The target is an SMP-30/gluconolactonase/LRE family protein from Enterobacterales, possibly a single domain of it: ANQLGEGPCWHGPEQALYWVDALAPAVHRLDAAGNHDHWVMPEIIGSFVFRRGGGLVGALKTGFATIDLADGAVHTIV

The starting binder is a nanobody (VHH): QVQLVESGGGLVQTGDSLRLSCAASGRTFSISLMGWFRQAPGKERELVAAILRRDSNTYYADFAKGRFTISRDNAKNMLYLRMSSLKPEDTAVYYCAAIVSTDSPGPPRPQDYWGQGTQVTVSS

The site lies largely on strands of the target, which contribute W10, L17, W19, D21, A26, H28, L30, D31 and the run from G34 to V40. Loops add E6, G7, P8, L23, A24, A32 and A33. It mixes aromatic and aliphatic surface with several histidines and acidic side chains. Residues are numbered sequentially along each chain, not by an antibody scheme. Every structure and binding effect described here is a model's prediction, and none is an experimental measurement.

The first design makes the swap V100I in the binder's CDR3. The model cannot place the starting nanobody on the target with confidence, so V100 has no known contacts. The variant scores about level with the start, which remains the best design so far. Its placement is just as uncertain, and one extra carbon on a branched side chain seems to change little.

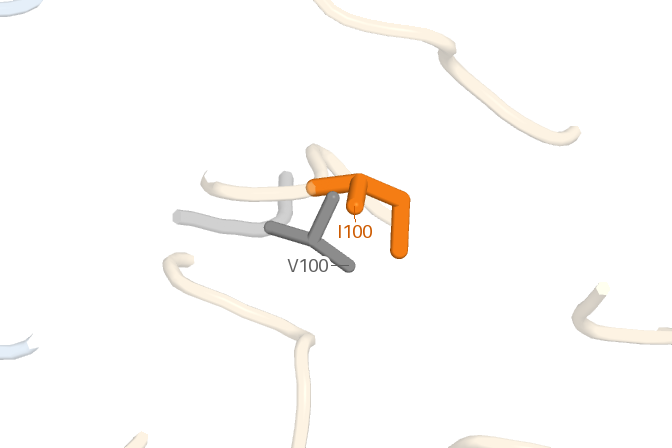
V100I, with no target residue near enough to draw; in these close-ups the old side chain is gray, the new one orange and target residues blue. Throughout, dashed lines are the polar contacts of just the one model drawn; the description keeps to bonds found in a majority of the models.

One position earlier in CDR3 comes I99L, again at a residue with no reliable contacts. This swap is expected to hurt, and I99 stays. Leucine has the same size as isoleucine with its branch moved outward, but the variant has no settled position on the target either, so contacts cannot explain the drop.

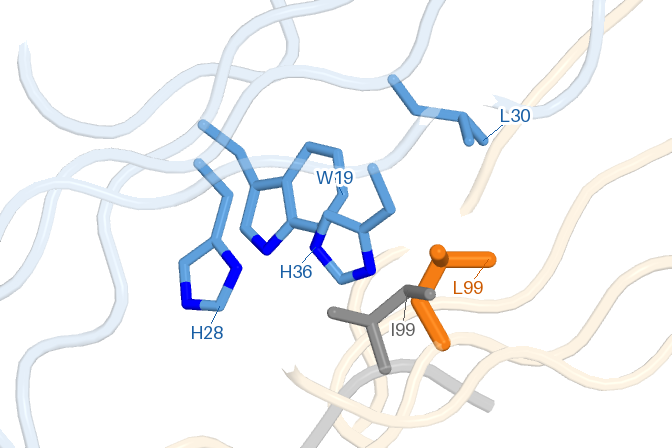
I99L, with target residues W19, H28, L30 and H36.

The next design tries T102P, also in CDR3, where the threonine has no established partner. It scores far above the start and becomes the best design so far. The model now finds a credible binding arrangement, with P102 resting against the target's A24, A26, H38 and V40. Proline restricts the backbone and offers a compact nonpolar ring, so it probably both steadies the loop and suits this patch of mostly small side chains.

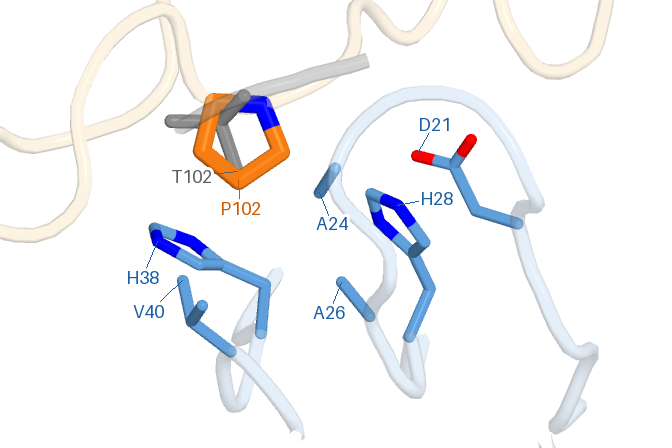
T102P, with target residues D21, A24, A26, H28, H38 and V40.

P102I then replaces that ring, which touches the target's A24, A26, H38 and V40, with a branched side chain. By the model, this design is less likely to bind, so the proline is kept. I102 reaches only H38. Isoleucine is amply hydrophobic, which suggests that proline's advantage over both it and threonine comes from shape or backbone restraint.

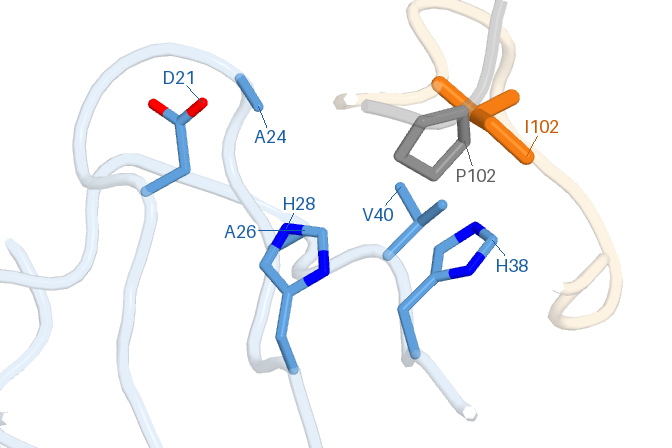
P102I, with target residues D21, A24, A26, H28, H38 and V40.

Position 99 is revisited with I99M. In the best design so far, the isoleucine lies against the target's W19, L30 and H36. The swap is predicted to stabilize the complex and is carried forward alongside P102. M99 meets the same residues, and the binder's L52 in CDR2 gains a contact with target G7. An unbranched, flexible side chain may settle between these neighbors more easily than a branched one. That would agree with the leucine result, although leucine was tried before there was a dependable pose.

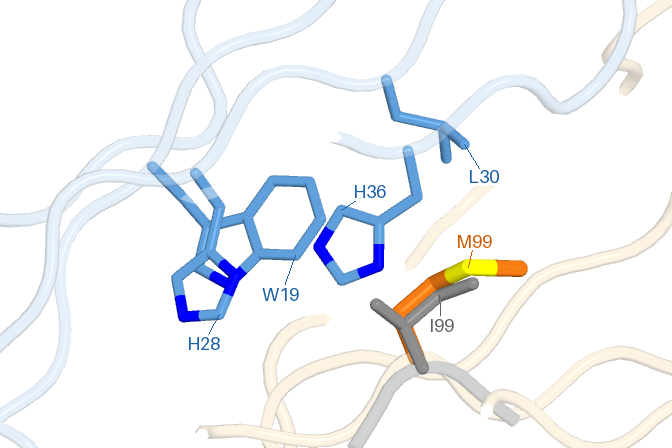
I99M, with target residues W19, H28, L30 and H36.

In CDR1, the binder's L33 leans on the target's W19, and the swap is L33R. The design scores far below the best so far and is dropped. The model no longer settles on a way of docking it. A likely reason is that a long, charged side chain is hard to accommodate in the nonpolar surroundings of the tryptophan, where it would have to give up water.

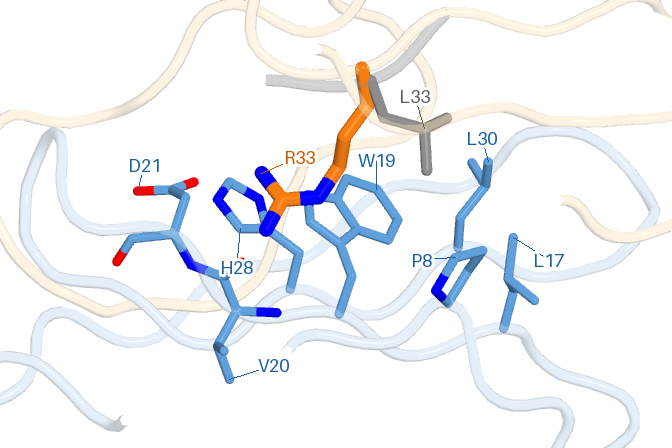
L33R laid onto the earlier design's pose, with target residues P8, L17, W19, V20, D21, H28 and L30.

V100R places an arginine in CDR3, at a valine that only grazes the target's H28 and H36. The model expects it to hurt badly, and V100 is retained. R100 brushes the same histidines just as lightly, so the contacts do not account for the loss. Since isoleucine made little difference here in the starting design, the added charge or length may be disturbing the loop itself.

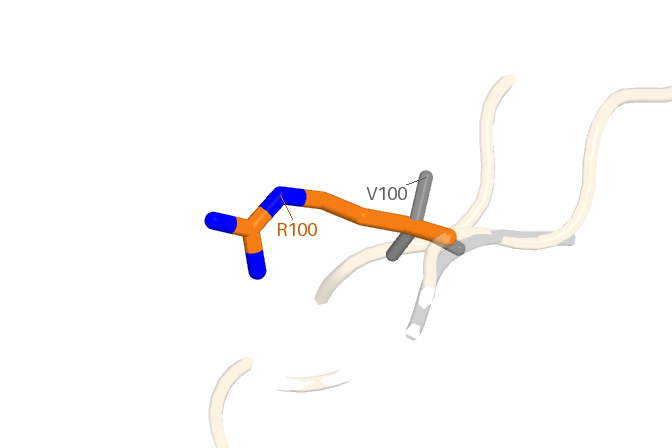
V100R, with no target residue close enough to be shown.

Further along CDR3, D112E lengthens an aspartate that hydrogen-bonds to the target's H36 and sits against it. A large destabilization of the complex is predicted, so the aspartate stays. E112 still touches H36 but loses the hydrogen bond. The binder's Q111 picks up contact with H36 and hydrogen bonds to H36 and H38, while framework L47 loses its packing against target A32. The charge is unchanged, so the extra methylene probably carries the carboxylate out of position, and the new bonds from Q111 do not make up for it.

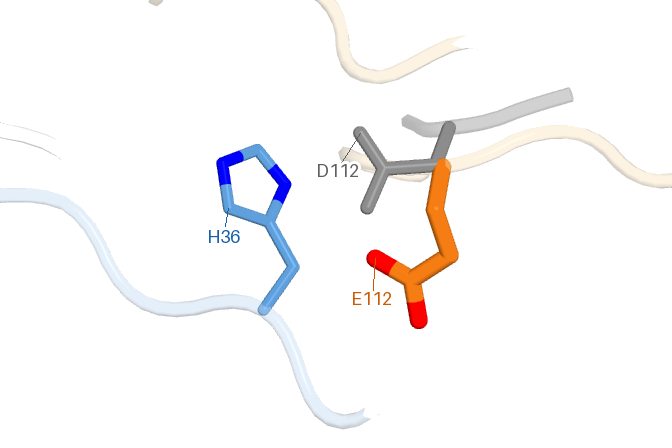
D112E, with target residue H36.

D112Q alters the same aspartate, the hydrogen-bond partner of target H36, this time to a neutral amide. The resulting design is much less likely to bind, by the model, and is set aside. It has no trustworthy placement on the target. Glutamine and glutamate differ in charge but share their extra length, which points to reach as the common problem.

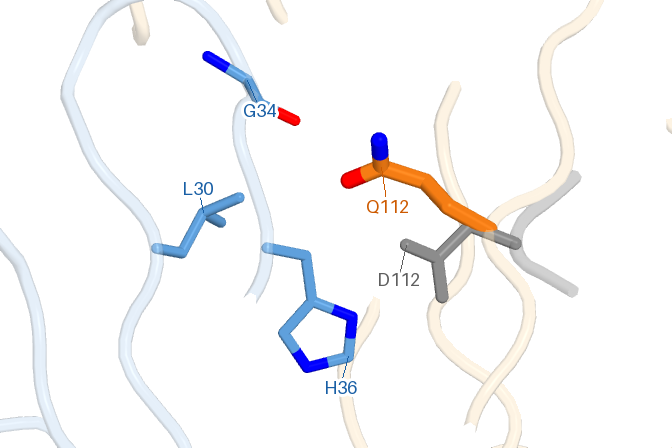
D112Q laid onto the earlier design's pose, with target residues L30, G34 and H36.

Two CDR3 prolines change together in P108G and P110T. Beforehand, P108 has no lasting contact with the target, and P110 rests on its H38. The pair is expected to help, and this becomes the best design so far. G108 forms a backbone-to-backbone hydrogen bond with H38, plus a further bond from its backbone to that residue. T110 pairs its backbone with that of H36, lies against H36 and hydrogen-bonds to H38.

Proline has no backbone NH to donate, so replacing these two plausibly lets the loop line up along the target strand, as a neighboring strand would in a sheet. Threonine also brings a hydroxyl and takes readily to an extended backbone. Neither swap is tried alone, so the gain belongs to the pair.

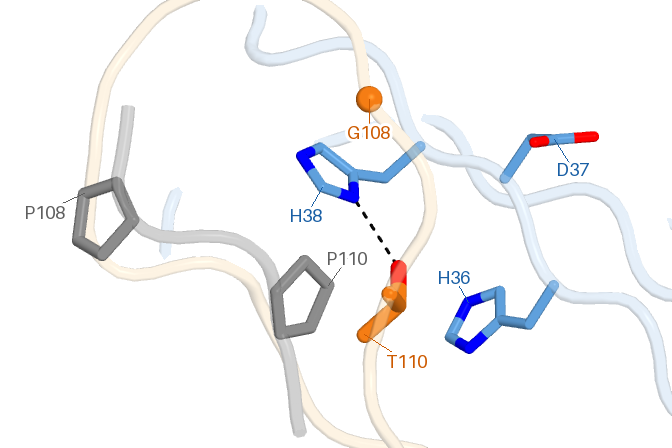
P108G and P110T, with target residues H36, D37 and H38.

Back in CDR1, L33M exchanges the leucine that contacts target W19 for another nonpolar residue. It scores below the best design so far, and leucine is kept. M33 touches L17 as well as W19, but the binder's F37 loses target A33 and its L52 loses target G7. The longer side chain may nudge the nanobody away from these other contacts. Together with the arginine result, this suggests that the position favors a compact hydrophobic group.

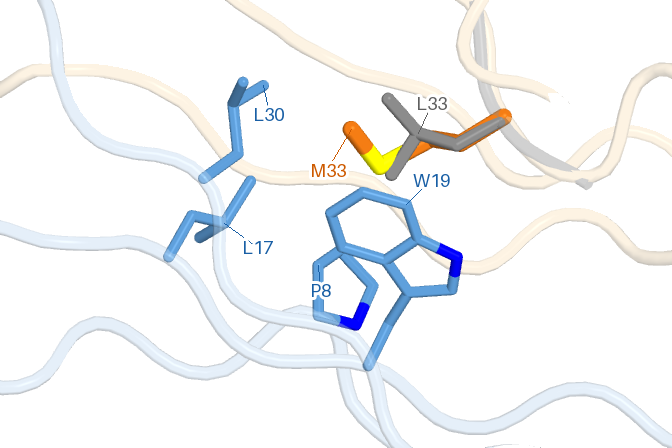
L33M, with target residues P8, L17, W19 and L30.

The following design combines V100P and D112N. The valine is only in glancing contact with the target's H28 and H36, while the aspartate touches H36 and hydrogen-bonds to it. Predicted binding is essentially unchanged, and neither swap is adopted. P100 stays as peripheral as valine. N112 preserves both interactions with H36 and adds a hydrogen bond to the backbone of target G34, and the binder's G106 gains a backbone bond to H38.

Against this, framework F37 loses the target's A33 and G34, and L47 loses its backbone pairing with A32, so gains and losses may cancel. Asparagine has the reach of aspartate, which fits the idea that length matters more than charge at 112, though the accompanying proline leaves that uncertain.

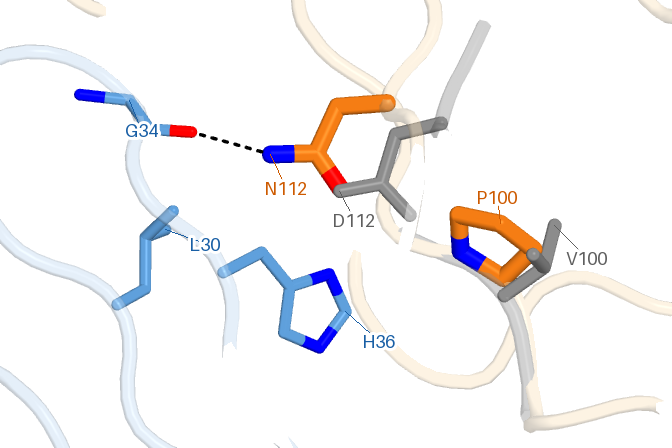
V100P and D112N, with target residues L30, G34 and H36.

D112N appears again, now with N57S in CDR2. The binder's N57 hydrogen-bonds to the backbone of target G7, and D112 bonds to and touches H36. This combination is predicted to destabilize the complex, so the best design so far stands. S57 merely skims G7 and P8, and N112 bonds to the G34 backbone but no longer engages H36. F37 also loses target A33, and L47 loses both its packing and its backbone bond with A32. Serine may be too short to reach G7, but asparagine at 112 also behaves differently than before, so the loss cannot be assigned to either swap.

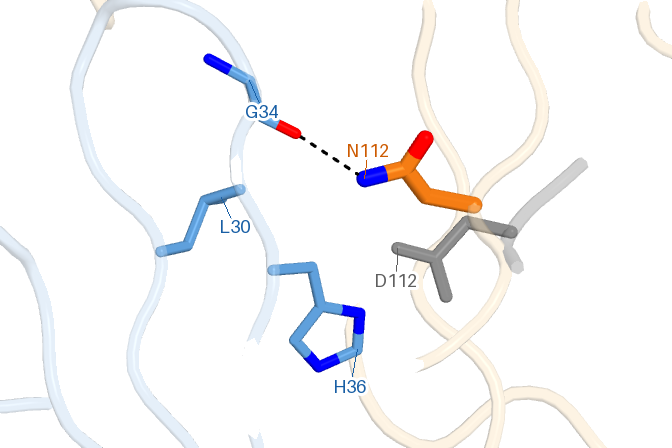
D112N, with target residues L30, G34 and H36.

Next come R54S in CDR2 and P105G in CDR3. The arginine has only a faint contact with target E6, and the proline an equally faint one with V40. The model sees no real difference in binding, and the swaps are not carried forward. S54 has no consistent partner, while G105 still just grazes V40. Both positions seem marginal to the interface, and the nearness of R54 to an acidic residue does not appear to amount to an important salt bridge.

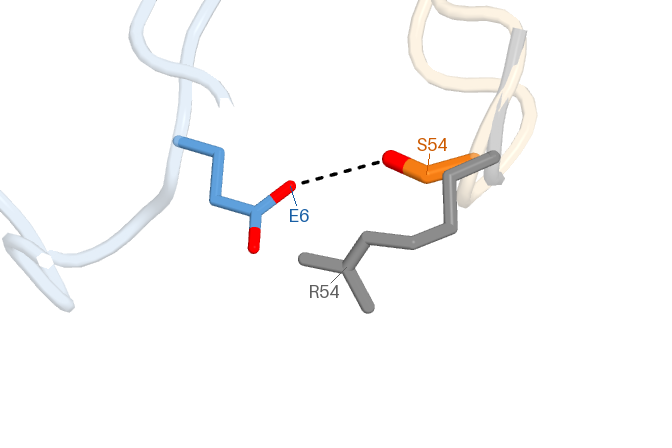
R54S, with target residue E6.

Another design pairs L52V with T110H. The binder's L52 covers the target's G7, P8 and W19, while T110 pairs with the H36 backbone, touches that residue and hydrogen-bonds to H38. It falls far below the best design so far in score and is discarded. The model cannot dock it with any confidence. Valine may be too short to span the surface that leucine covers, and histidine may crowd the target's own histidines. Either or both could be responsible.

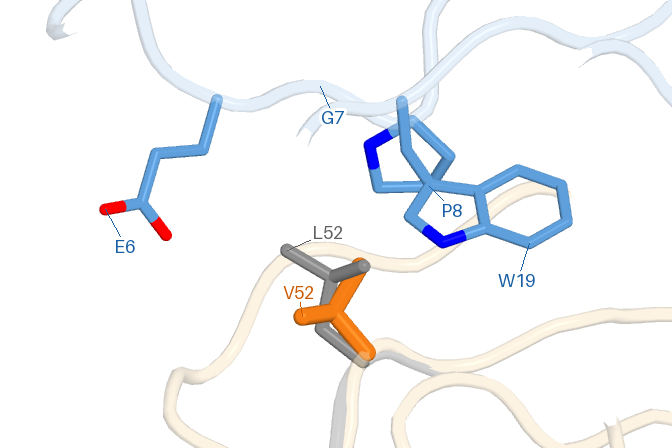
L52V laid onto the earlier design's pose, with target residues E6, G7, P8 and W19.

M99W enlarges the CDR3 methionine, which now lies against the target's W19 and L30. The swap is expected to hurt severely, and methionine stays. W99 touches W19, L30 and H36, and the binder's R54 gains contact with L23. However, binder residues S32, L47 and S101 lose their packing against target D21, A32 and L23, respectively. The rigid indole probably overfills the space and displaces its neighbors. Of the residues tried here, the slender methionine appears to fit best.

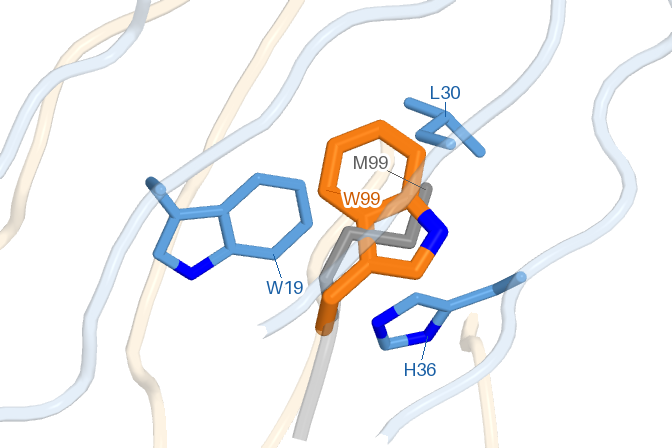
M99W, with target residues W19, L30 and H36.

The best design overall carries I99M, T102P, P108G and P110T, all in CDR3. It scores far above the start, and the model has moderate confidence in its interface. Its sequence is: QVQLVESGGGLVQTGDSLRLSCAASGRTFSISLMGWFRQAPGKERELVAAILRRDSNTYYADFAKGRFTISRDNAKNMLYLRMSSLKPEDTAVYYCAAMVSPDSPGPGRTQDYWGQGTQVTVSS

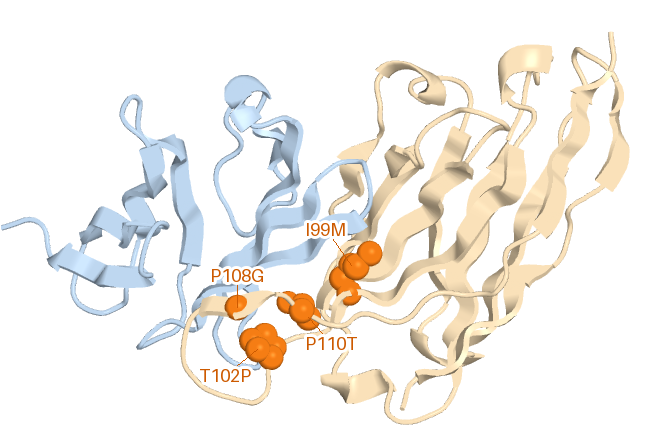
The whole final complex, with the target in pale blue, the binder in pale orange and the side chains that differ from the start as orange spheres.

For this target, the predictions favor a binder that surrounds W19 with medium-sized nonpolar side chains: leucine at 33, leucine at 52 reaching to G7 and P8, and a flexible methionine at 99 that also meets L30. They favor proline at 102 over the target's A24, A26, H38 and V40. Along the strand from H36 to H38, they favor a backbone free to hydrogen-bond, supplied by G108 and T110 together, and a short polar residue at 112, with aspartate the best-supported partner for H36.

Other binder residues support the modelled interface without having been tested singly. S32 hydrogen-bonds to target W19, S101 to D21 and the A24 backbone, and N57 to the G7 backbone. Y59 covers P8, W10 and L17, P107 meets W39, and R109 forms a salt bridge with D37. Framework residues F37, R45, L47 and W114 hold the target's turn from A32 to G34, and several lower-scoring designs lose part of that grip. The binder's D55 sits near the like-charged E6, a possible liability that remains untested.

The predictions argue against arginine at 33 or 100, methionine at 33, tryptophan at 99, longer side chains at 112, and combining valine at 52 with histidine at 110. Positions 54 and 105 look tolerant. Overall they favor side chains of fitting length and shape, since a residue that touches more of the target can cost contacts elsewhere.